# Tuning a minibinder against the surfactin synthase thioesterase subunit

The target was the surfactin synthase thioesterase subunit from Actinomycetes.

Target sequence: MGSVAPLAGELSQEFAVSALRLPGREDRFAEPPMGDLGEAVDLVAAELEPMLDGRLTVMFGHSFGALLAYLTLLRLGQPDSVQILAVAGRQAPHLPVEGMRLQDLPDSALLAALDEAGGLPTGIGRGETADLLSPIRADLALDEQHTHDARLPAVRPLLFALSGSRDPWAAPGAVGAWCERAADGFTHLRCDAGHFFPSSHATVIRRRLAALRDGVED

Starting minibinder: MSLFEIARNAYNFNRPRLSREEEREARRLFRRARRLYRDRDEDSERDRRRVRRAALDLLDFLLAALGVLTIPEGPDNPETRIFVFGRLQ

In silico complex, binder last:
Amino acid sequence: MGSVAPLAGELSQEFAVSALRLPGREDRFAEPPMGDLGEAVDLVAAELEPMLDGRLTVMFGHSFGALLAYLTLLRLGQPDSVQILAVAGRQAPHLPVEGMRLQDLPDSALLAALDEAGGLPTGIGRGETADLLSPIRADLALDEQHTHDARLPAVRPLLFALSGSRDPWAAPGAVGAWCERAADGFTHLRCDAGHFFPSSHATVIRRRLAALRDGVED
Amino acid sequence: MSLFEIARNAYNFNRPRLSREEEREARRLFRRARRLYRDRDEDSERDRRRVRRAALDLLDFLLAALGVLTIPEGPDNPETRIFVFGRLQ
Repeated sequence: MGSVAPLAGELSQEFAVSALRLPGREDRFAEPPMGDLGEAVDLVAAELEPMLDGRLTVMFGHSFGALLAYLTLLRLGQPDSVQILAVAGRQAPHLPVEGMRLQDLPDSALLAALDEAGGLPTGIGRGETADLLSPIRADLALDEQHTHDARLPAVRPLLFALSGSRDPWAAPGAVGAWCERAADGFTHLRCDAGHFFPSSHATVIRRRLAALRDGVED
Repeated sequence: MSLFEIARNAYNFNRPRLSREEEREARRLFRRARRLYRDRDEDSERDRRRVRRAALDLLDFLLAALGVLTIPEGPDNPETRIFVFGRLQ
């Protein structure tokens, strides 16, 4: 239930949707695993740049994808066609990480944290644990390389933050702090959900994004 | 739209971009997802879960092979683009 695929399908009703592969160590057919966040951002920006064709563009990221979308927007130089940056389920990038990093947790503790966040499928067996945690650990390995800094750049697109009220990894207040990265406009949608809310709240997110798109076009 | 329908549409739209070997694997995953969807008992949580898993396996494979996966909706080409950064599964 933590997939963004239902959101992508929902968005395709009103948007030309492209999903981007998150870099990681678990790619069965791709090049060697990406070990450096800066290189990951460079690769994603290089893939995205030729696709920017002057149409009004939204960048939407969830969890590590939110950080990656922000960093990619900066690497691209914030082209004028990108009018909305949507960031879901990740604290603002200038906030410090409190406590032990998630990547340092043993499997049992990380699994418990995932369960609390709403990311465990019903009926998961012990043998499925490694397959479930592998992509999460790939994301954490890159996300936790990010250095918090109060001087991180503001972005010019309308910044749309989204949070789950029961998200133990990104509390609504910490997501709300994204307002400090907004040079122009900021808005925050709070969902009554855990960390993986984009799949369960896909319809409300689509409607809000469409309304925001319509507002920036005028 | 069901997750199977999303995966089917993505497969059909993006398959010309696949190598011969990649197309062979994508077709195998698609046929499995289609069979499970067709044969499902709509009241069975087990069947729904199996269809969802098969659809996500196809989407994950396509995204891994292509790097950027278009999720089409009918023949119209909307004026606004959205790039989605997140795990499909």

All structures and binding outcomes described here were computed, not measured.

## 1. V68F + P78K + R87F

In the starting design, the first baseline, binder strand residue V68 touched target E47 and M51, and loop residue P78 lay against target E14, F15 and A16. Binder R87, in the C-terminal tail, formed a salt bridge with target D139.

Predicted affinity was lower, and the substitutions were dropped. F68 met target L20 and M51, K78 kept only a backbone hydrogen bond to target R55, and F87 touched target S63, D139 and F196. Losing the salt bridge or the proline's packing may have mattered, but the effects could not be separated.

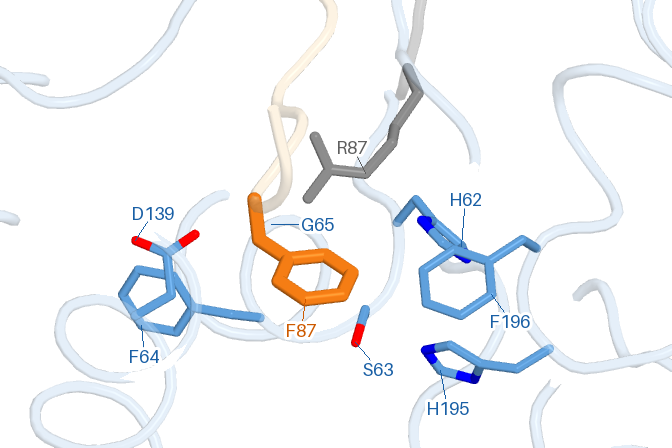
R87F near target S63, D139 and F196, with the old binder overlaid on the new pose (old side chain gray, new one orange, target residues blue). Throughout, dashed lines are the polar contacts of just the one model drawn; the text goes by what most predictions agree on, which may be fewer bonds.

## 2. I82L

I82, in the binder's second strand, sat among the target's hydrophobic L11, F15, V17, V58 and F60. Leucine was predicted to be advantageous and entered the baseline.

L82 retained contact with target L11, F15 and V58, along with backbone hydrogen bonds to A16 and S18. Its shape may have fitted more comfortably, though the contacts alone did not explain the gain.

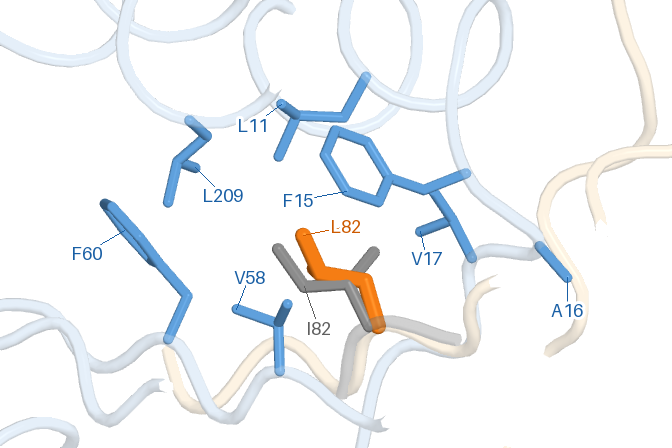
I82L among target L11, F15, V17, V58 and F60.

## 3. L63P + E79D + R87L

L63, in the binder's third helix, rested on target A19, L20 and R21. Binder loop residue E79 touched target R55, while R87 paired with target D139.

The combination was predicted to be severely damaging and was discarded. No reliable bound arrangement emerged, so there were no new contacts to interpret. Proline can disrupt a helix and leucine cannot form a salt bridge, making both plausible contributors.

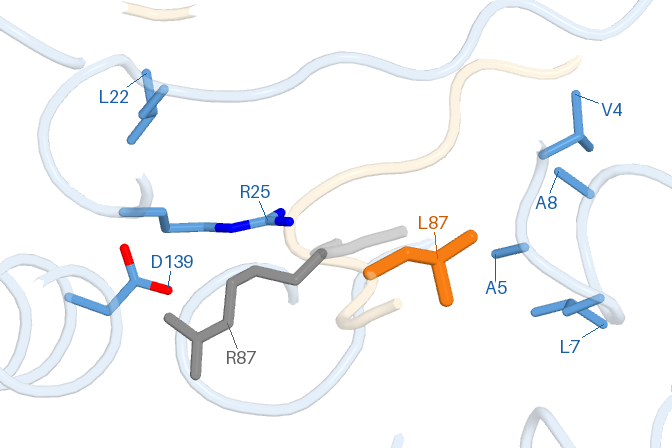
R87L with target V4, L22, R25 and D139.

## 4. E73N

Binder loop residue E73 only grazed target S12 and Q13. With asparagine, predicted affinity was higher, and the baseline now carried I82L + E73N.

N73 settled against both residues, suggesting that a shorter, neutral side chain suited this polar patch of helix. Elsewhere, binder R49 gained a hydrogen bond to the backbone of target T122, which may also have helped.

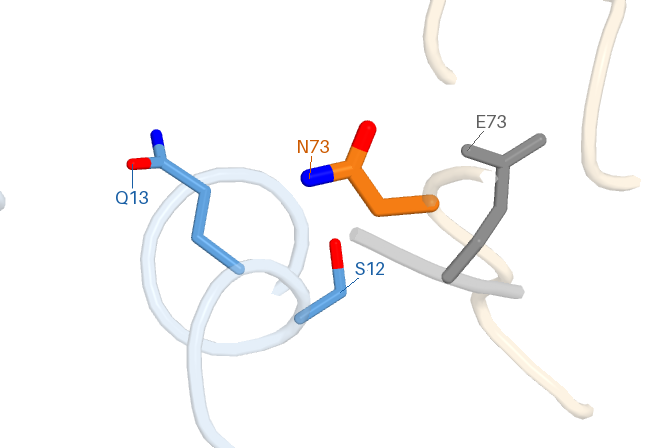
E73N beside target S12 and Q13.

## 5. F85D

F85, just beyond the binder's second strand, filled a pocket lined by target L20, V44, M59, F60, G65, L68, A69 and T72. Aspartate was predicted to destabilize the complex greatly, so phenylalanine stayed.

D85 made only faint contacts and lost the backbone hydrogen bonds to target F60 and H62. A small, charged group was probably unable either to fill this greasy pocket or to shed its surrounding water cheaply.

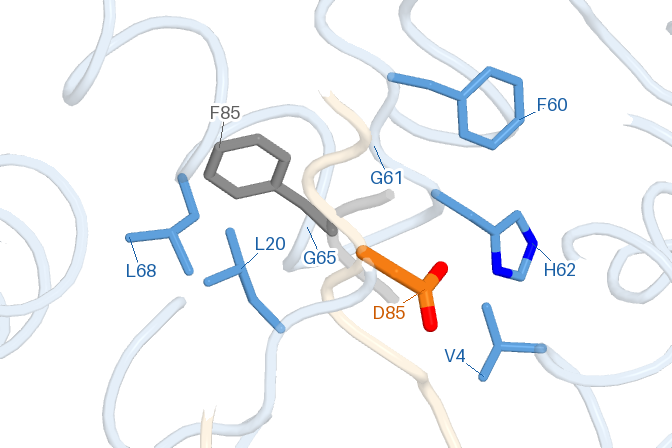
F85D with target V4, L20, F60 and H62.

## 6. Q89F

The binder's last residue, Q89, brushed target G2 and S3. Predicted affinity hardly moved, and the baseline was retained.

F89 reached target P135, while binder N73 lost contact with target Q13. A new contact at a presumably mobile chain end may have been worth little.

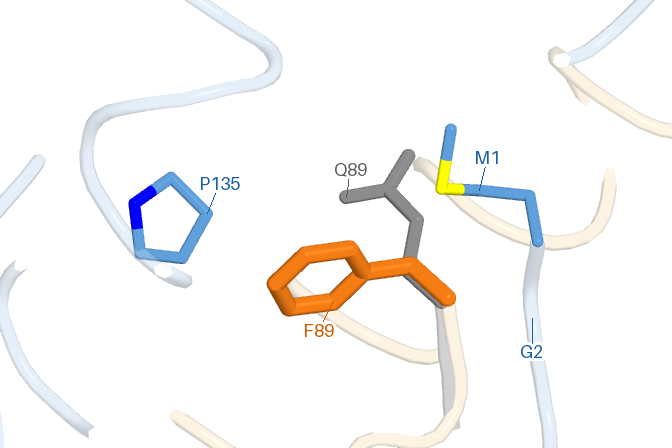
Q89F near target M1, G2 and P135.

## 7. L63P

This mutant isolated one substitution from mutant 3, replacing the helical leucine that lay against target A19, L20 and R21. Predicted affinity was far lower, and L63 was kept.

P63 had no consistent target contact, and the binder shifted, losing first-helix contacts with target A5 and G9. Proline lacks the backbone NH needed for helical hydrogen bonding, so distortion probably compounded the lost packing. This substitution could have been enough to account for mutant 3.

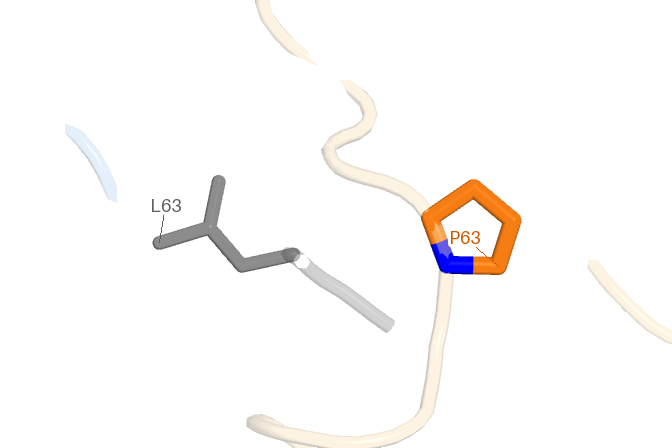
L63P, with the old binder overlaid on the new pose and no target residue close enough to draw.

## 8. E45D

E45, in the binder's third helix, made marginal contact with target T122. Shortening it to aspartate was predicted to be tolerated, but the change was not adopted.

D45 found no lasting partner on the target, suggesting that the original contact contributed little.

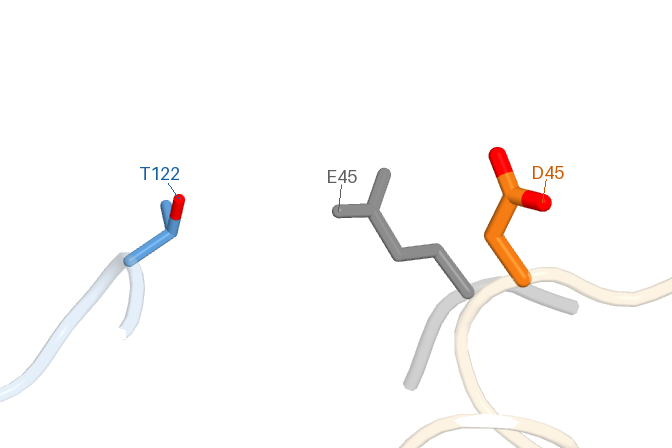
E45D near target T122.

## 9. L82N

Binder L82 nestled against target L11, F15 and V58. The similarly sized asparagine was predicted to be highly damaging, leaving the baseline unchanged.

N82 preserved the backbone hydrogen bonds and still touched target F15 and V58, but no longer L11. Strand pairing was apparently not enough to offset placing a polar amide among hydrophobic side chains.

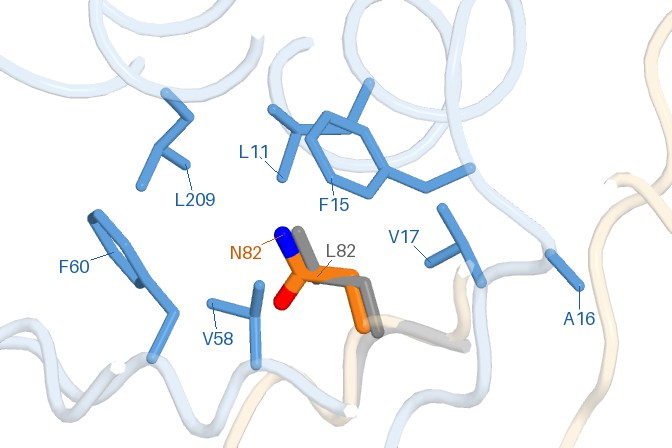
L82N among target L11, F15 and V58.

## 10. P72L

P72, in the loop between the binder's strands, skimmed target S12. The mutant had much lower predicted affinity and was set aside.

L72 contacted target G9 and S12, but binder I71 lost its packing against target V17, and binder A64 its hydrogen bond to target R21. Proline's rigidity may have held the loop in a shape that supported these neighboring interactions.

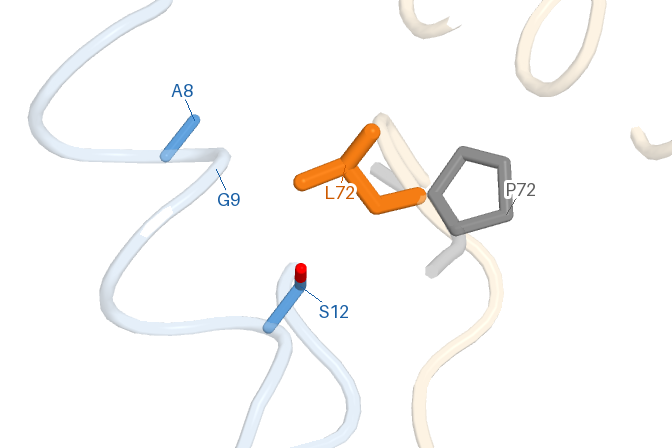
P72L beside target A8, G9 and S12.

## 11. E45R

This substitution reversed the charge of binder E45, which lay just within reach of target T122. Predicted affinity was essentially unchanged, and glutamate remained.

Like aspartate, arginine made no persistent target contact. Charge seemed to matter little at this peripheral position.

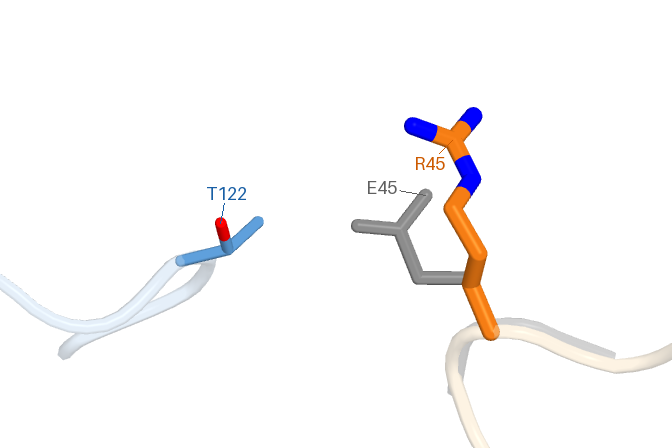
E45R near target T122.

## 12. G86V

G86, in the binder's tail, lightly touched target V4, L22 and H62. Valine was predicted to be tolerated, without a benefit that would change the baseline.

V86 met target M1 and V4 and formed backbone hydrogen bonds with L20 and L22. However, binder F85 lost its packing against target F60 and its hydrogen bond with H62, so gains and losses may have cancelled.

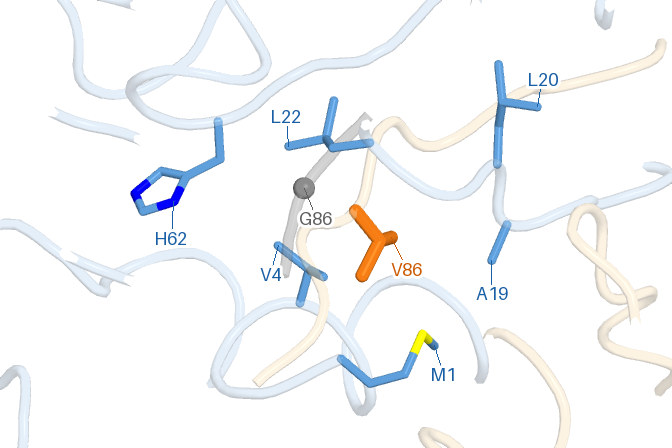
G86V with target M1, V4, L20, L22 and H62.

## 13. L56A

The binder's L56, in its third helix, leaned on target G2. Trimming it to alanine left predicted affinity about the same, and leucine was retained.

A56 no longer engaged the target consistently, implying that this contact was dispensable.

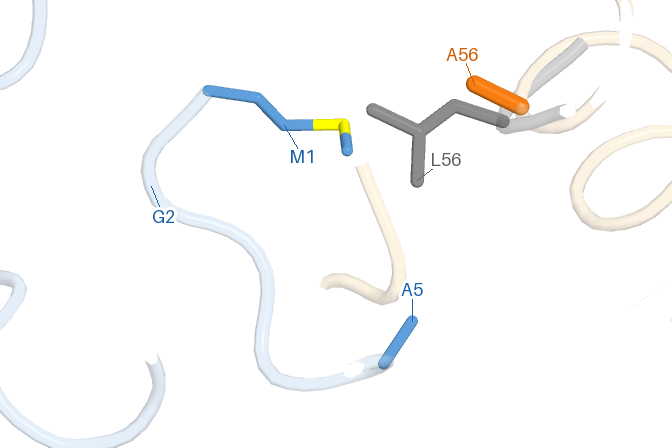
Binder L56A near target M1, G2 and A5.

## 14. L82V

Binder L82 occupied the hydrophobic patch formed by target L11, F15 and V58. Valine was predicted neither to stabilize nor to destabilize the complex appreciably, and was not carried forward.

Like asparagine, V82 lost target L11 while keeping F15, V58 and the strand pairing. Their different outcomes suggested that staying nonpolar mattered more than reaching target L11.

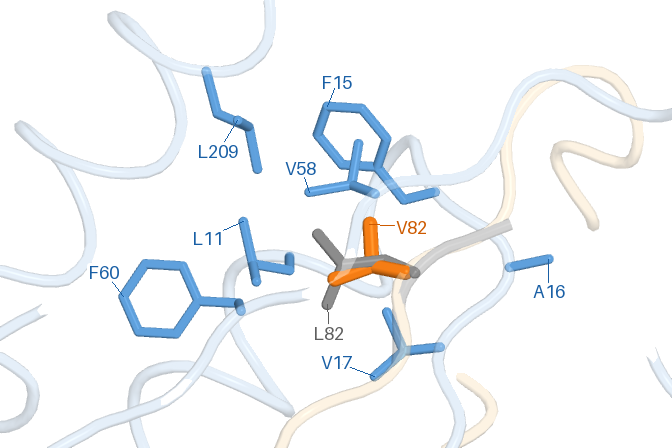
L82V among target L11, F15 and V58.

## 15. I6V + G86N + L88F

I6, in the binder's first helix, touched target G9. In the tail, G86 sat loosely near target V4, L22 and H62, and L88 contacted target V4. Together, the substitutions were predicted to stabilize the complex, and all three joined the baseline.

V6 still touched target G9. N86 lay against target V4 and H62, hydrogen-bonding to the latter's backbone. F88 rested on target A5 and A19 and made a backbone hydrogen bond with G2. The rearranged tail plausibly outweighed some contacts lost by binder V84 and F85, although no single substitution could be credited.

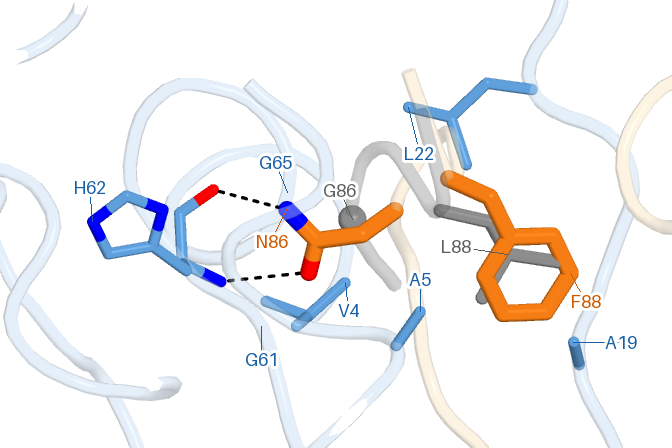
L88F and G86N with target V4, A5, A19 and H62.

## 16. F88Y

This substitution added a hydroxyl to binder F88, which lay against target A5 and A19. Predicted affinity fell sharply, so F88 stayed.

Y88 moved to target P135, I136 and D139, hydrogen-bonding to the backbone there, while binder N86 lost its hydrogen bond to target H62. The hydroxyl's need for a polar partner may have drawn the ring from its nonpolar site and disturbed the tail.

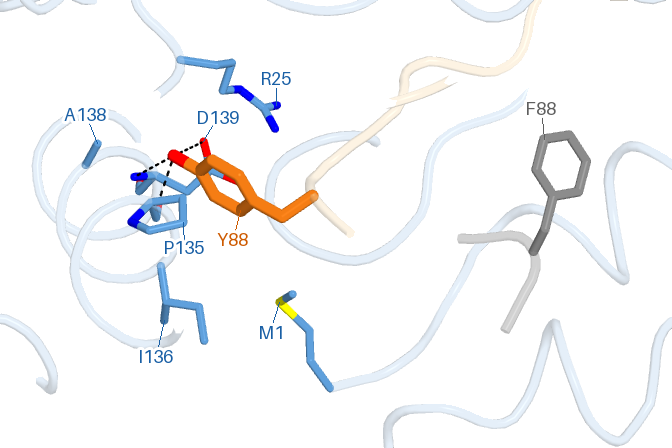
F88Y near target P135, I136 and D139, with the old binder overlaid on the new pose.

## 17. R87L

Besides its salt bridge with target D139, binder R87 touched target L22 and P135 and hydrogen-bonded to the backbone of P23. Leucine, tested alone this time, was predicted to be damaging and was rejected.

L87 turned toward target V4, A5 and A19, while binder N86 and F88 each lost packing. The likely cost was the missing charge pair, perhaps combined with competition for the surface its neighbors had used.

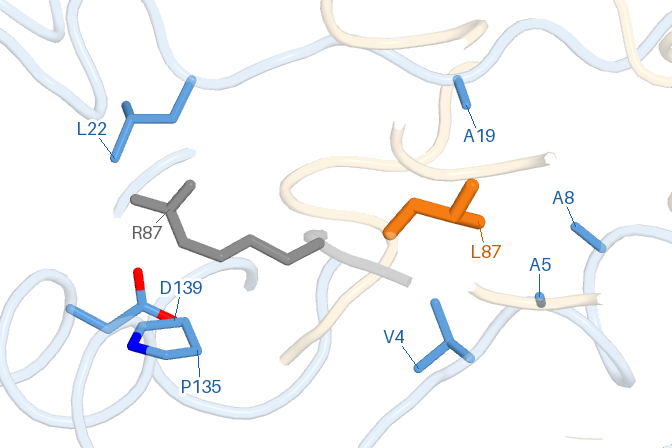
R87L with target V4, A5, A19 and D139.

## 18. L56D

Binder L56, the helix residue touching target G2, was changed to aspartate. Predicted affinity was lower, and the baseline stood.

D56 had no regular target contact, and binder N86 lost its interactions with target H62. Since alanine had been tolerated, the penalty probably came from aspartate itself, through its charge or its weak tendency to form helices.

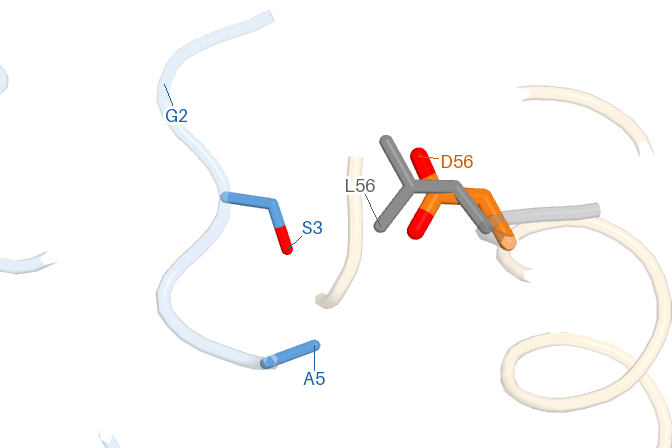
Binder L56D near target G2, S3 and A5.

## The final design

The best design was mutant 15, carrying I6V + E73N + I82L + G86N + L88F. Its predicted affinity was far higher than the starting design's, and its interface was modelled with confidence.

Final sequence: MSLFEVARNAYNFNRPRLSREEEREARRLFRRARRLYRDRDEDSERDRRRVRRAALDLLDFLLAALGVLTIPNGPDNPETRLFVFNRFQ

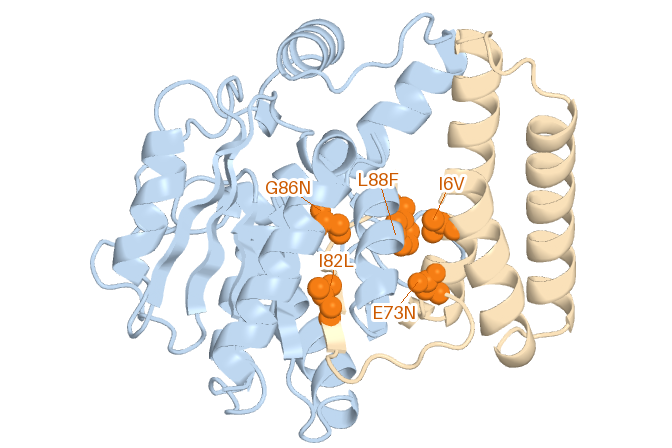
The final complex, with the target pale blue, the binder pale orange and side chains that differ from the start as orange spheres.

## What this target wants from a binder

The predictions favored an extended segment at binder positions 80–85, hydrogen-bonded between the target backbone at A16–L20 and L56–F60. They favored a large hydrophobic side chain such as phenylalanine at binder position 85, and leucine or valine at 82. Aspartate and asparagine, respectively, were heavily penalized there.

Around that core, the preferred binder had arginine at 87 to pair with target D139, phenylalanine at 88 against target A5 and A19, and asparagine at 73 beside target S12 and Q13. Binder V6, N86 and F88 improved the prediction as a group, while positions 45 and 89 were indifferent to the substitutions tried.

The predictions argued against replacing the binder's helical L63 with proline or its loop P72 with leucine, and against aspartate at 56, leucine at 87 or tyrosine at 88. New local contacts did not guarantee higher predicted affinity, so each needs weighing against what the rest of the interface loses.